The target is the SMP-LTD domain of Tricalbin-1 from Saccharomyces cerevisiae.

Target sequence: DYESLEWLNAFLDKYWPILEPSVSQLIVQQANEQMATNEAIPKFITQLWIDELTLGVKPPRVDLVKTFQNTASDVVVMDWGISFTPHDLCDMSAKQVRNYVNELAVVKAKIFGITIPVSVSDIAFKAHARVKFKLMTPFPHVETVNIQLLKVPDFDFVATLFGRSIFNWEILAIPGLMTLIQKMAKKYMGPILLPPFSLQLNIP

Starting minibinder sequence: SKAARMEYVNNLKIVAVQTTKIALYMLEKENDEETYDIVEDAIEVIKNLGRAAVKTAKEGGDDPEIKEVAKKVIKYTKAAVKEIKKLLKEKRQ

The predicted pose of the binder on its target:
């Protein structure tokens, strides 16, 4: 129902500044835990972690919500479609640009003994997930939340080098280097940076 | 300044070595057209790093330390391109 989703997205527009720091912190914690144990990471990357993350002032958009009717009385099952897109600064007024905080992640990779910081921006993400709430009588009335991806999310980003001690501005001008970095990062970091297939949060 | 130019040429060396190691790793572990396309881009970047090292050697004036590192970069990038091209040809057969 398109009109019911507009109220939810309007709520997110207002609540996002409160949510964003907590969401970012949770993402960093979960992503770093996954990257520390993920064997899909190429062996030439000996360490990989998110050093900083902000999702910026633009909230994600809820594209789809479906609540299942035939579930146990203490279980709520919902399917959610969520998308996150970077704000195109060309669409903003001068006042909006002055106050805008873009999404940014600083990812650090140790490659053949050298730590290379990579700035990740223009993050675009589209996912479909099933959320299961296990309910309980005491406040806050939710015992656990289980989030399970229904398919591999669409994920895209732009990566740039951010390493003053190794890569100064003259090196970044080498023809093709930035494009190569972006292609390599997309090939190897994109699948690694995807959220886990399932996640369970114990509320109490 | 001399310190800035030495840092630049050392960074050319680091990037050339790292790009080469990554390209060789990719060819050894992957067998798809996306990989081959990325490796071809890497070859061009390594060539451009070599060209930047040639320019640095010419513009370094009488500073033998900068010229020495630049010459090492030039030699390395030529050898790296040759080796990467050889392996790329072998993988596509």
């Amino acid at each position: 129902d398109y009109e019911s989703l507009e109220w939810l997205n309007a709520f997110l527009d207002k609540y996002w500044p409160i949510l964003e720091p907590s969401v970012s912190q949770l993402i960093v914690q979960q992503a770093n835990e996954q990257m520390a144990t993920n064997e899909a990471i190429p062996k030439f990357i000996t360490q990989l972690w998110i050093d900083e993350l902000t999702l910026g002032v633009k909230p994600p958009r809820v594209d789809l919500v479906k609540t299942f009717q035939n579930t146990a009385s203490d279980v709520v099952v919902m399917d959610w479609g969520i998308s996150f897109t970077p704000h195109d600064l060309c669409d903003m007024s001068a006042k909006q640009v002055r106050n805008y905080v873009n999404e940014l992640a600083v990812v650090k990779a140790k490659i053949f003994g050298i730590t290379i910081p990579v700035s990740v921006s223009d993050i675009a993400f589209k996912a479909h997930a099933r959320v299961k709430f296990k309910l309980m009588t005491p406040f806050p009335h939710v015992e656990t939340v289980n989030i399970q991806l229904l398919k591999v999310p669409d994920f895209d980003f732009v990566a740039t080098l951010f390493g003053r001690s190794i890569f100064n501005w003259e090196i970044l001008a080498i023809p093709g280097l930035m494009t190569l970095i972006q292609k390599m990062a997309k090939k190897y970091m994109g699948p690694i940076l995807l959220p886990p297939f399932s996640l369970q949060l114990n509320i109490p | 300044s001399k310190a800035a130019r030495m840092e630049y040429v050392n960074n050319l060396k680091i990037v050339a070595v790292q790009t080469t190691k990554i390209a060789l790793y990719m060819l050894e572990k992957e067998n798809d057209e996306e990989t081959y396309d990325i490796v071809e881009d890497a070859i061009e970047v390594i060539k451009n790093l070599g060209r930047a090292a040639v320019k640095t050697a010419k513009e370094g004036g009488d500073d033998p330390e900068i010229k020495e590192v630049a010459k090492k970069v030039i030699k390395y990038t030529k050898a790296a391109v040759k080796e990467i091209k050889k392996l790329l040809k072998e993988k596509r057969q």

All structures and outcomes described here are computed predictions, and none rests on a measurement.

The first mutant of the binder carries Ile14→Leu + Val15→Trp in helix 1, where Ile14 grazes target Ile114 and Ile166, and Val15 rests against target Phe167 and Leu177. Following these changes, it is predicted to bind slightly more weakly, and the starting sequence remains the working design. Both new residues reach target Phe112, but two hydrogen bonds to the target backbone disappear, suggesting that the bulky indole shifts the helix.

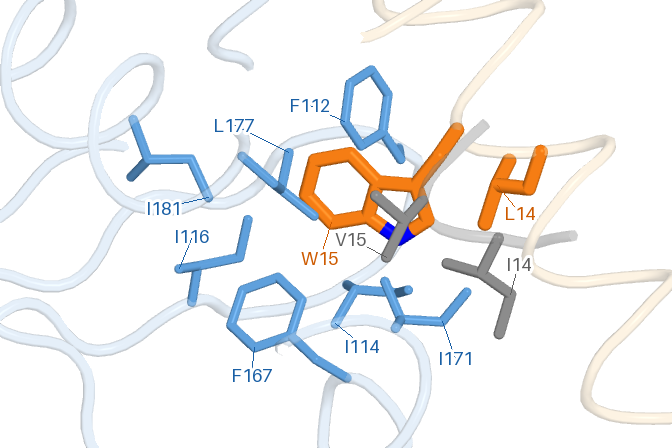
Val15→Trp + Ile14→Leu near target Phe112, Phe167 and Leu177, with old side chains gray, new ones orange and target residues blue. Each close-up shows one of several predicted models, with close polar atoms joined by dashes; a bond that most other predictions lack is treated as absent in the text.

Glu30→Met + Asn48→Trp alters a loop residue that skims target Lys187 and Tyr188, and a helix 2 residue hydrogen-bonded to the backbone of target Pro175. When the pair is introduced, the modelled complex is weaker. No reliable binding arrangement emerges, so contacts cannot show which change is responsible.

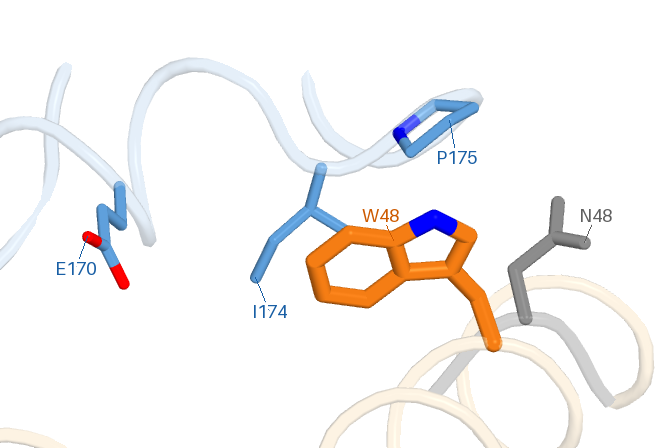
Asn48→Trp beside target Glu170, Ile174 and Pro175.

Glu28→Lys + Val69→Leu affects residues in helices 1 and 3 that lack persistent target contacts. Given these changes, the mutant is expected to roughly equal the working design in binding, and it is not kept. Neither replacement engages the target, which probably explains the neutral result.

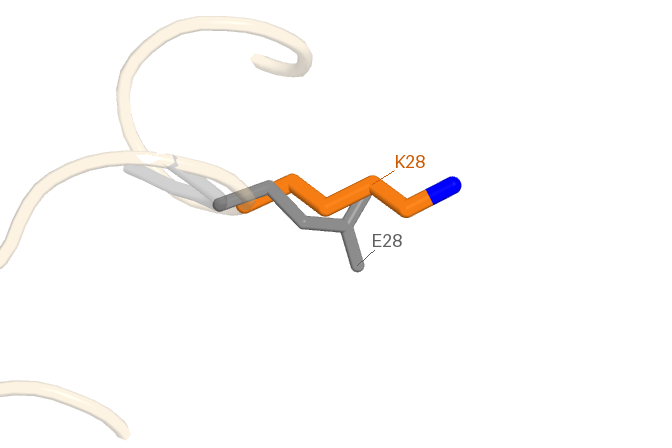
Glu28→Lys, with no target residue close enough to be drawn.

In Leu12→Trp + Asn48→Phe, the original helix 1 leucine touches target Ile171 and the asparagine bonds to target Pro175. Following the exchange, predicted binding is about as strong as before, and the working design stands. Binder Phe48 lies against target Ile174 and Pro175, perhaps offsetting its lost hydrogen bond, while Trp12 only brushes target Glu170.

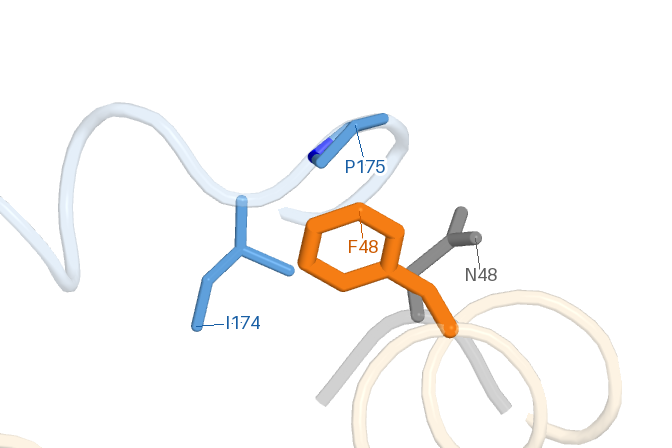
Asn48→Phe beside target Ile174 and Pro175.

Lys21→Phe + Asp37→Glu replaces a helix 1 lysine lying against target Phe112 and a helix 2 aspartate salt-bridged to target Lys183. When both are introduced, the computed complex is weaker. The binder cannot be placed with confidence, leaving the cause unresolved.

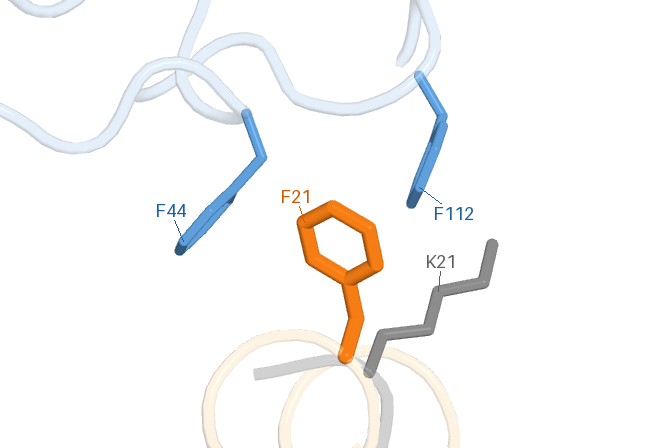
Lys21→Phe near target Phe44 and Phe112.

Asp37→Trp alone removes the charge that pairs with target Lys183. Given this change, the mutant is expected to bind about as well as the working design and is set aside. The tryptophan finds no lasting partner. The salt bridge thus appears dispensable, possibly because binder Asp41 also pairs with that lysine.

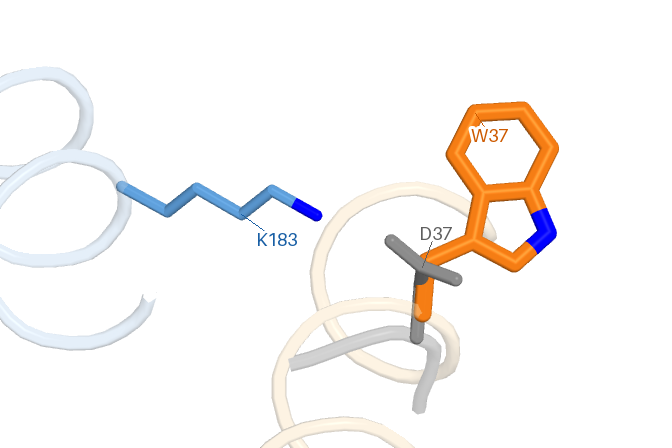
Asp37→Trp beside target Lys183.

Leu12→Trp + Gln18→Ile + Asp37→Trp revisits the contacts with target Ile171 and Lys183 and replaces a helix 1 glutamine touching target Phe112 and Ile114. Following these changes, the mutant is predicted to bind more strongly and becomes the working design. Binder Trp12 spans target Glu170, Ile171 and Ile174, Ile18 meets target Ile114 and Ile116, and Trp37 stays unengaged. A nonpolar side chain plausibly suits those strand isoleucines better than a polar amide. Only Gln18→Ile is new to the series, but its effect is not isolated.

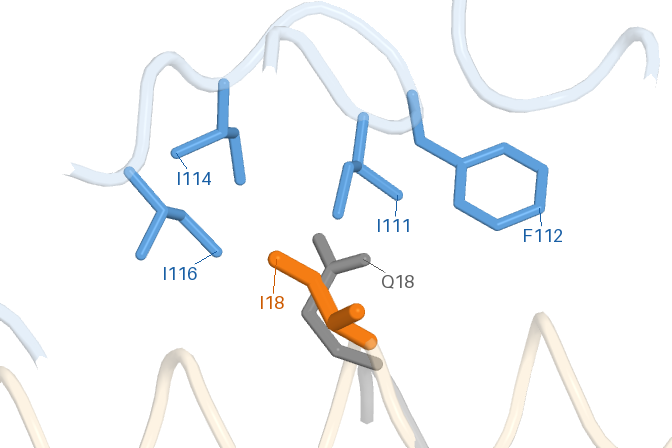
Gln18→Ile among target Ile111, Phe112, Ile114 and Ile116.

The next mutant is Tyr8→Lys + Asn11→Leu + Val45→Trp. In helix 1, Tyr8 hydrogen-bonds to target Glu170 and Asn11 touches target Phe162; in helix 2, Val45 sits against target Gly176, Leu177 and Leu180. When all three are introduced, the predicted complex is far weaker. No dependable structure results, so crowding by the tryptophan and loss of the tyrosine contact remain conjectures.

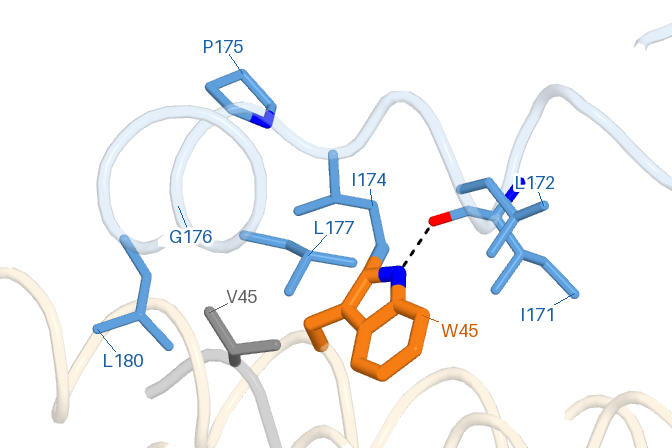
Val45→Trp near target Gly176, Leu177 and Leu180.

Ile14→Trp + Glu34→Tyr changes a residue touching target Ile114 and Phe162, and a helix 2 glutamate salt-bridged to target Lys187. Given this pair, the mutant is expected to fall far short of the working design in binding. Binder Trp14 retains only target Ile114, Tyr34 touches the lysine without pairing charges, and Trp12 loses target Glu170 and Ile174. The larger rings may unseat neighbouring parts of the interface.

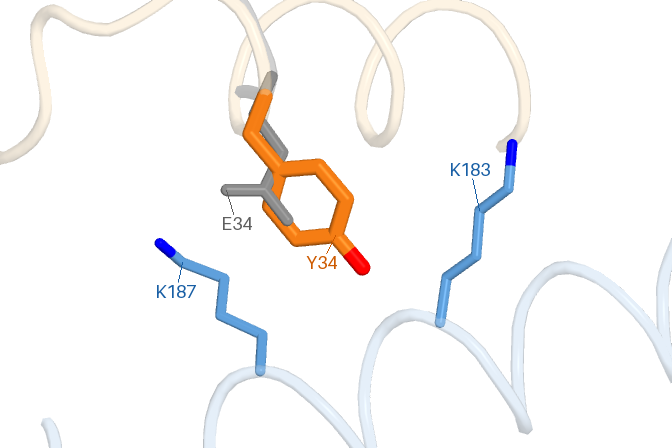
Glu34→Tyr beside target Lys183 and Lys187.

In Asn11→Tyr + Ile18→Leu, the asparagine initially contacts target Phe162, and the isoleucine target Ile114 and Ile116. Following these changes, modelled binding is about as strong as before, and neither is retained. Binder Tyr11 adds target Phe167, and Leu18 meets target Ile111, Phe112 and Ile116. Losses elsewhere, including that between binder Trp12 and target Ile171, may cancel the gains.

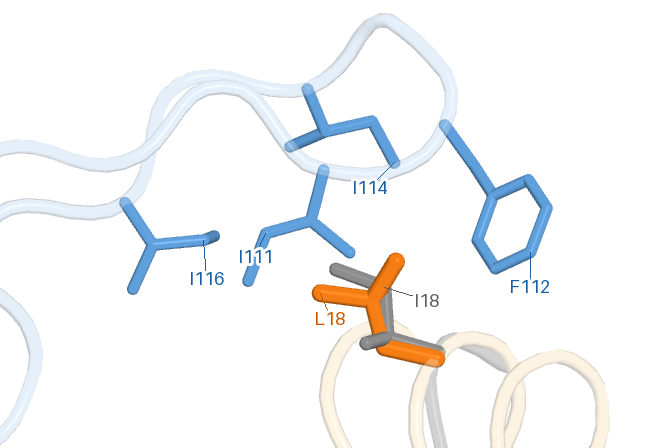
Ile18→Leu among target Ile111, Phe112, Ile114 and Ile116.

Asn11→Tyr + Trp12→Leu + Glu34→Val alters, respectively, the contact with target Phe162, the cover over target Glu170, Ile171 and Ile174, and a salt bridge to target Lys187. When these are introduced, the complex is predicted to be about as tight, and the working design stands. Binder Leu12 makes only glancing contact and Val34 disengages, but Tyr11 reaches target Ile171 and may compensate. Loss of this salt bridge alone therefore seems unlikely to explain the large drop with Ile14→Trp + Glu34→Tyr.

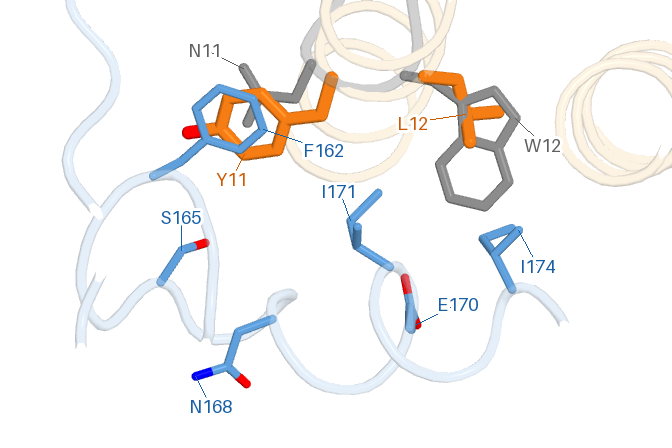
Trp12→Leu + Asn11→Tyr near target Phe162, Glu170, Ile171 and Ile174.

Ile18→Val + Tyr25→Glu + Val45→Trp involves the isoleucine on target Ile114 and Ile116, a helix 1 tyrosine on target Phe44, and the valine on target Gly176, Leu177 and Leu180. Given these changes, the mutant is expected to bind less well than the working design. Binder Val18 adds target Ile111, Glu25 places a charge against target Phe44, and Trp45 trades target Leu180 for Ile171 and Ile174. Both mutants containing Trp45 lose ground, hinting at limited room, although neither tests it alone.

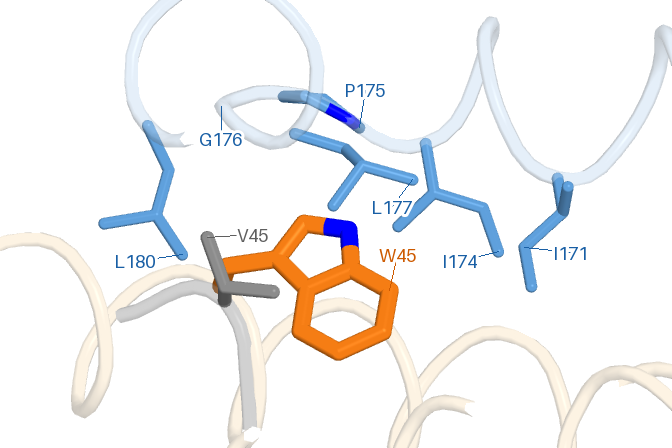
Val45→Trp near target Ile171, Ile174, Gly176, Leu177 and Leu180.

Arg92→Lys exchanges basic residues in helix 3, at a position with no sustained target contact. Following this change, the binder is predicted to bind more strongly, and Lys92 enters the working design. The lysine is likewise unengaged. Binder Ile18 gains target Ile111 and Glu34 loses its packing against target Lys187, but these shifts do not explain the improvement.

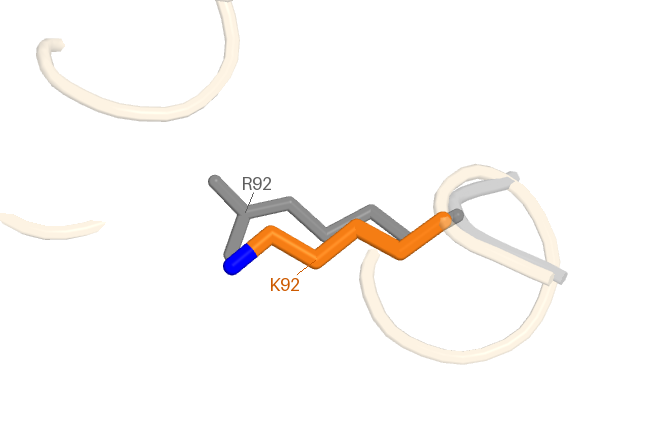
Arg92→Lys, with no target residue near enough to be shown.

Thr19→Ile replaces a helix 1 residue in marginal contact with target Leu180. When it is introduced, the computed complex is weaker. The isoleucine settles against that leucine, but binder Ile14 loses target Phe162 and binder Val15 loses target Leu177. The added bulk may improve one contact at the expense of the helix's overall fit.

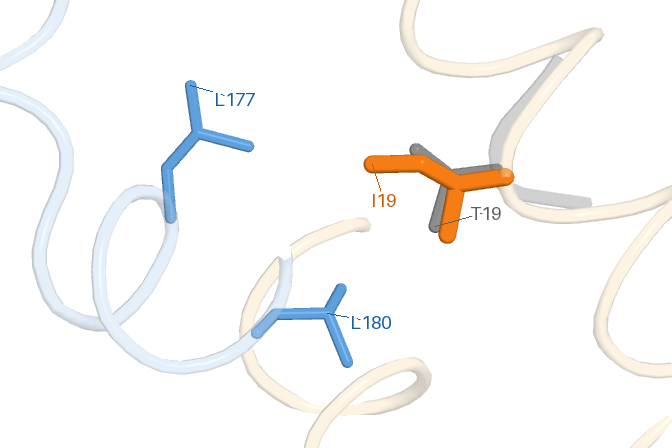
Thr19→Ile beside target Leu177 and Leu180.

Ile18→Leu + Lys21→Trp changes the isoleucine lying on target Ile111, Ile114 and Ile116 and the lysine beside target Phe112. Given both, the mutant is expected to fall far below the working design in binding. Both new residues touch target Phe112, while binder Ile14 loses target Ile114 and Phe162. Since Leu18 is tolerated in an earlier mutant and the one containing Phe21 also fares worse, a large ring at binder position 21 is the likelier cause.

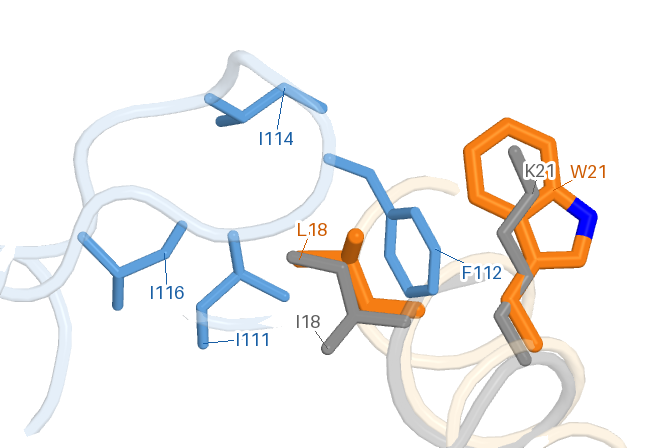
Ile18→Leu + Lys21→Trp among target Ile111, Phe112, Ile114 and Ile116.

Val15→Leu + Trp37→Glu replaces a valine touching target Phe162 and Leu177 and a tryptophan with no regular partner. Following these changes, predicted binding is slightly stronger, and both are kept. Binder Leu15 contacts target Leu161 and Phe162, binder Asn11 and Trp12 gain target Phe167, and Glu37 forms no stable contact. A modestly longer aliphatic side chain may fit this patch better, although the two changes are not separated.

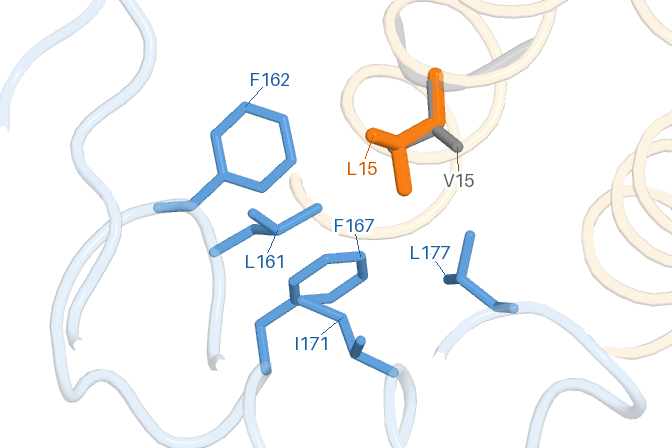
Val15→Leu near target Leu161, Phe162, Phe167 and Leu177.

This mutant is the best design overall, differing from the start by Leu12→Trp + Val15→Leu + Gln18→Ile + Asp37→Glu + Arg92→Lys. It is predicted to bind far better than the starting design, with moderate confidence in the modelled interface.

Final sequence: SKAARMEYVNNWKILAVITTKIALYMLEKENDEETYEIVEDAIEVIKNLGRAAVKTAKEGGDDPEIKEVAKKVIKYTKAAVKEIKKLLKEKKQ

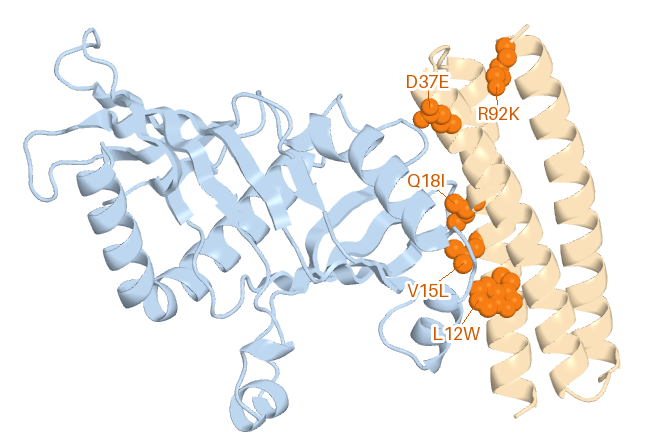
The final complex, with the target pale blue, the binder pale orange and side chains that differ from the start as orange spheres.

The predictions favor a binder that lays two helices across the target's largely hydrophobic surface. On helix 1, they favor Trp12 over target Phe167, Glu170 and Ile174, with binder Tyr8 alongside, although Leu12 is tolerated in a mutant with Tyr11. Medium aliphatic side chains suit binder positions 14, 15 and 18, facing target Ile114, Ile116, Leu161 and Phe162, while binder Ile22 and Tyr25 cover target Phe44. On helix 2, nonpolar Ile38, Ala42, Val45 and Leu49 line the target from Ile174 to Met184, and binder Asn48 bonds to the backbone of target Pro175. The binder's acidic Glu30, Glu34 and Asp41 pair with target Lys187 or Lys183, though many of these contacts are never tested individually.

The predictions disfavor isoleucine in place of binder Thr19 and, on the evidence of combined changes only, large aromatic residues at binder positions 14, 15, 21, 34 and 45. They favor side chains sized to preserve neighbouring contacts over hydrophobic bulk alone.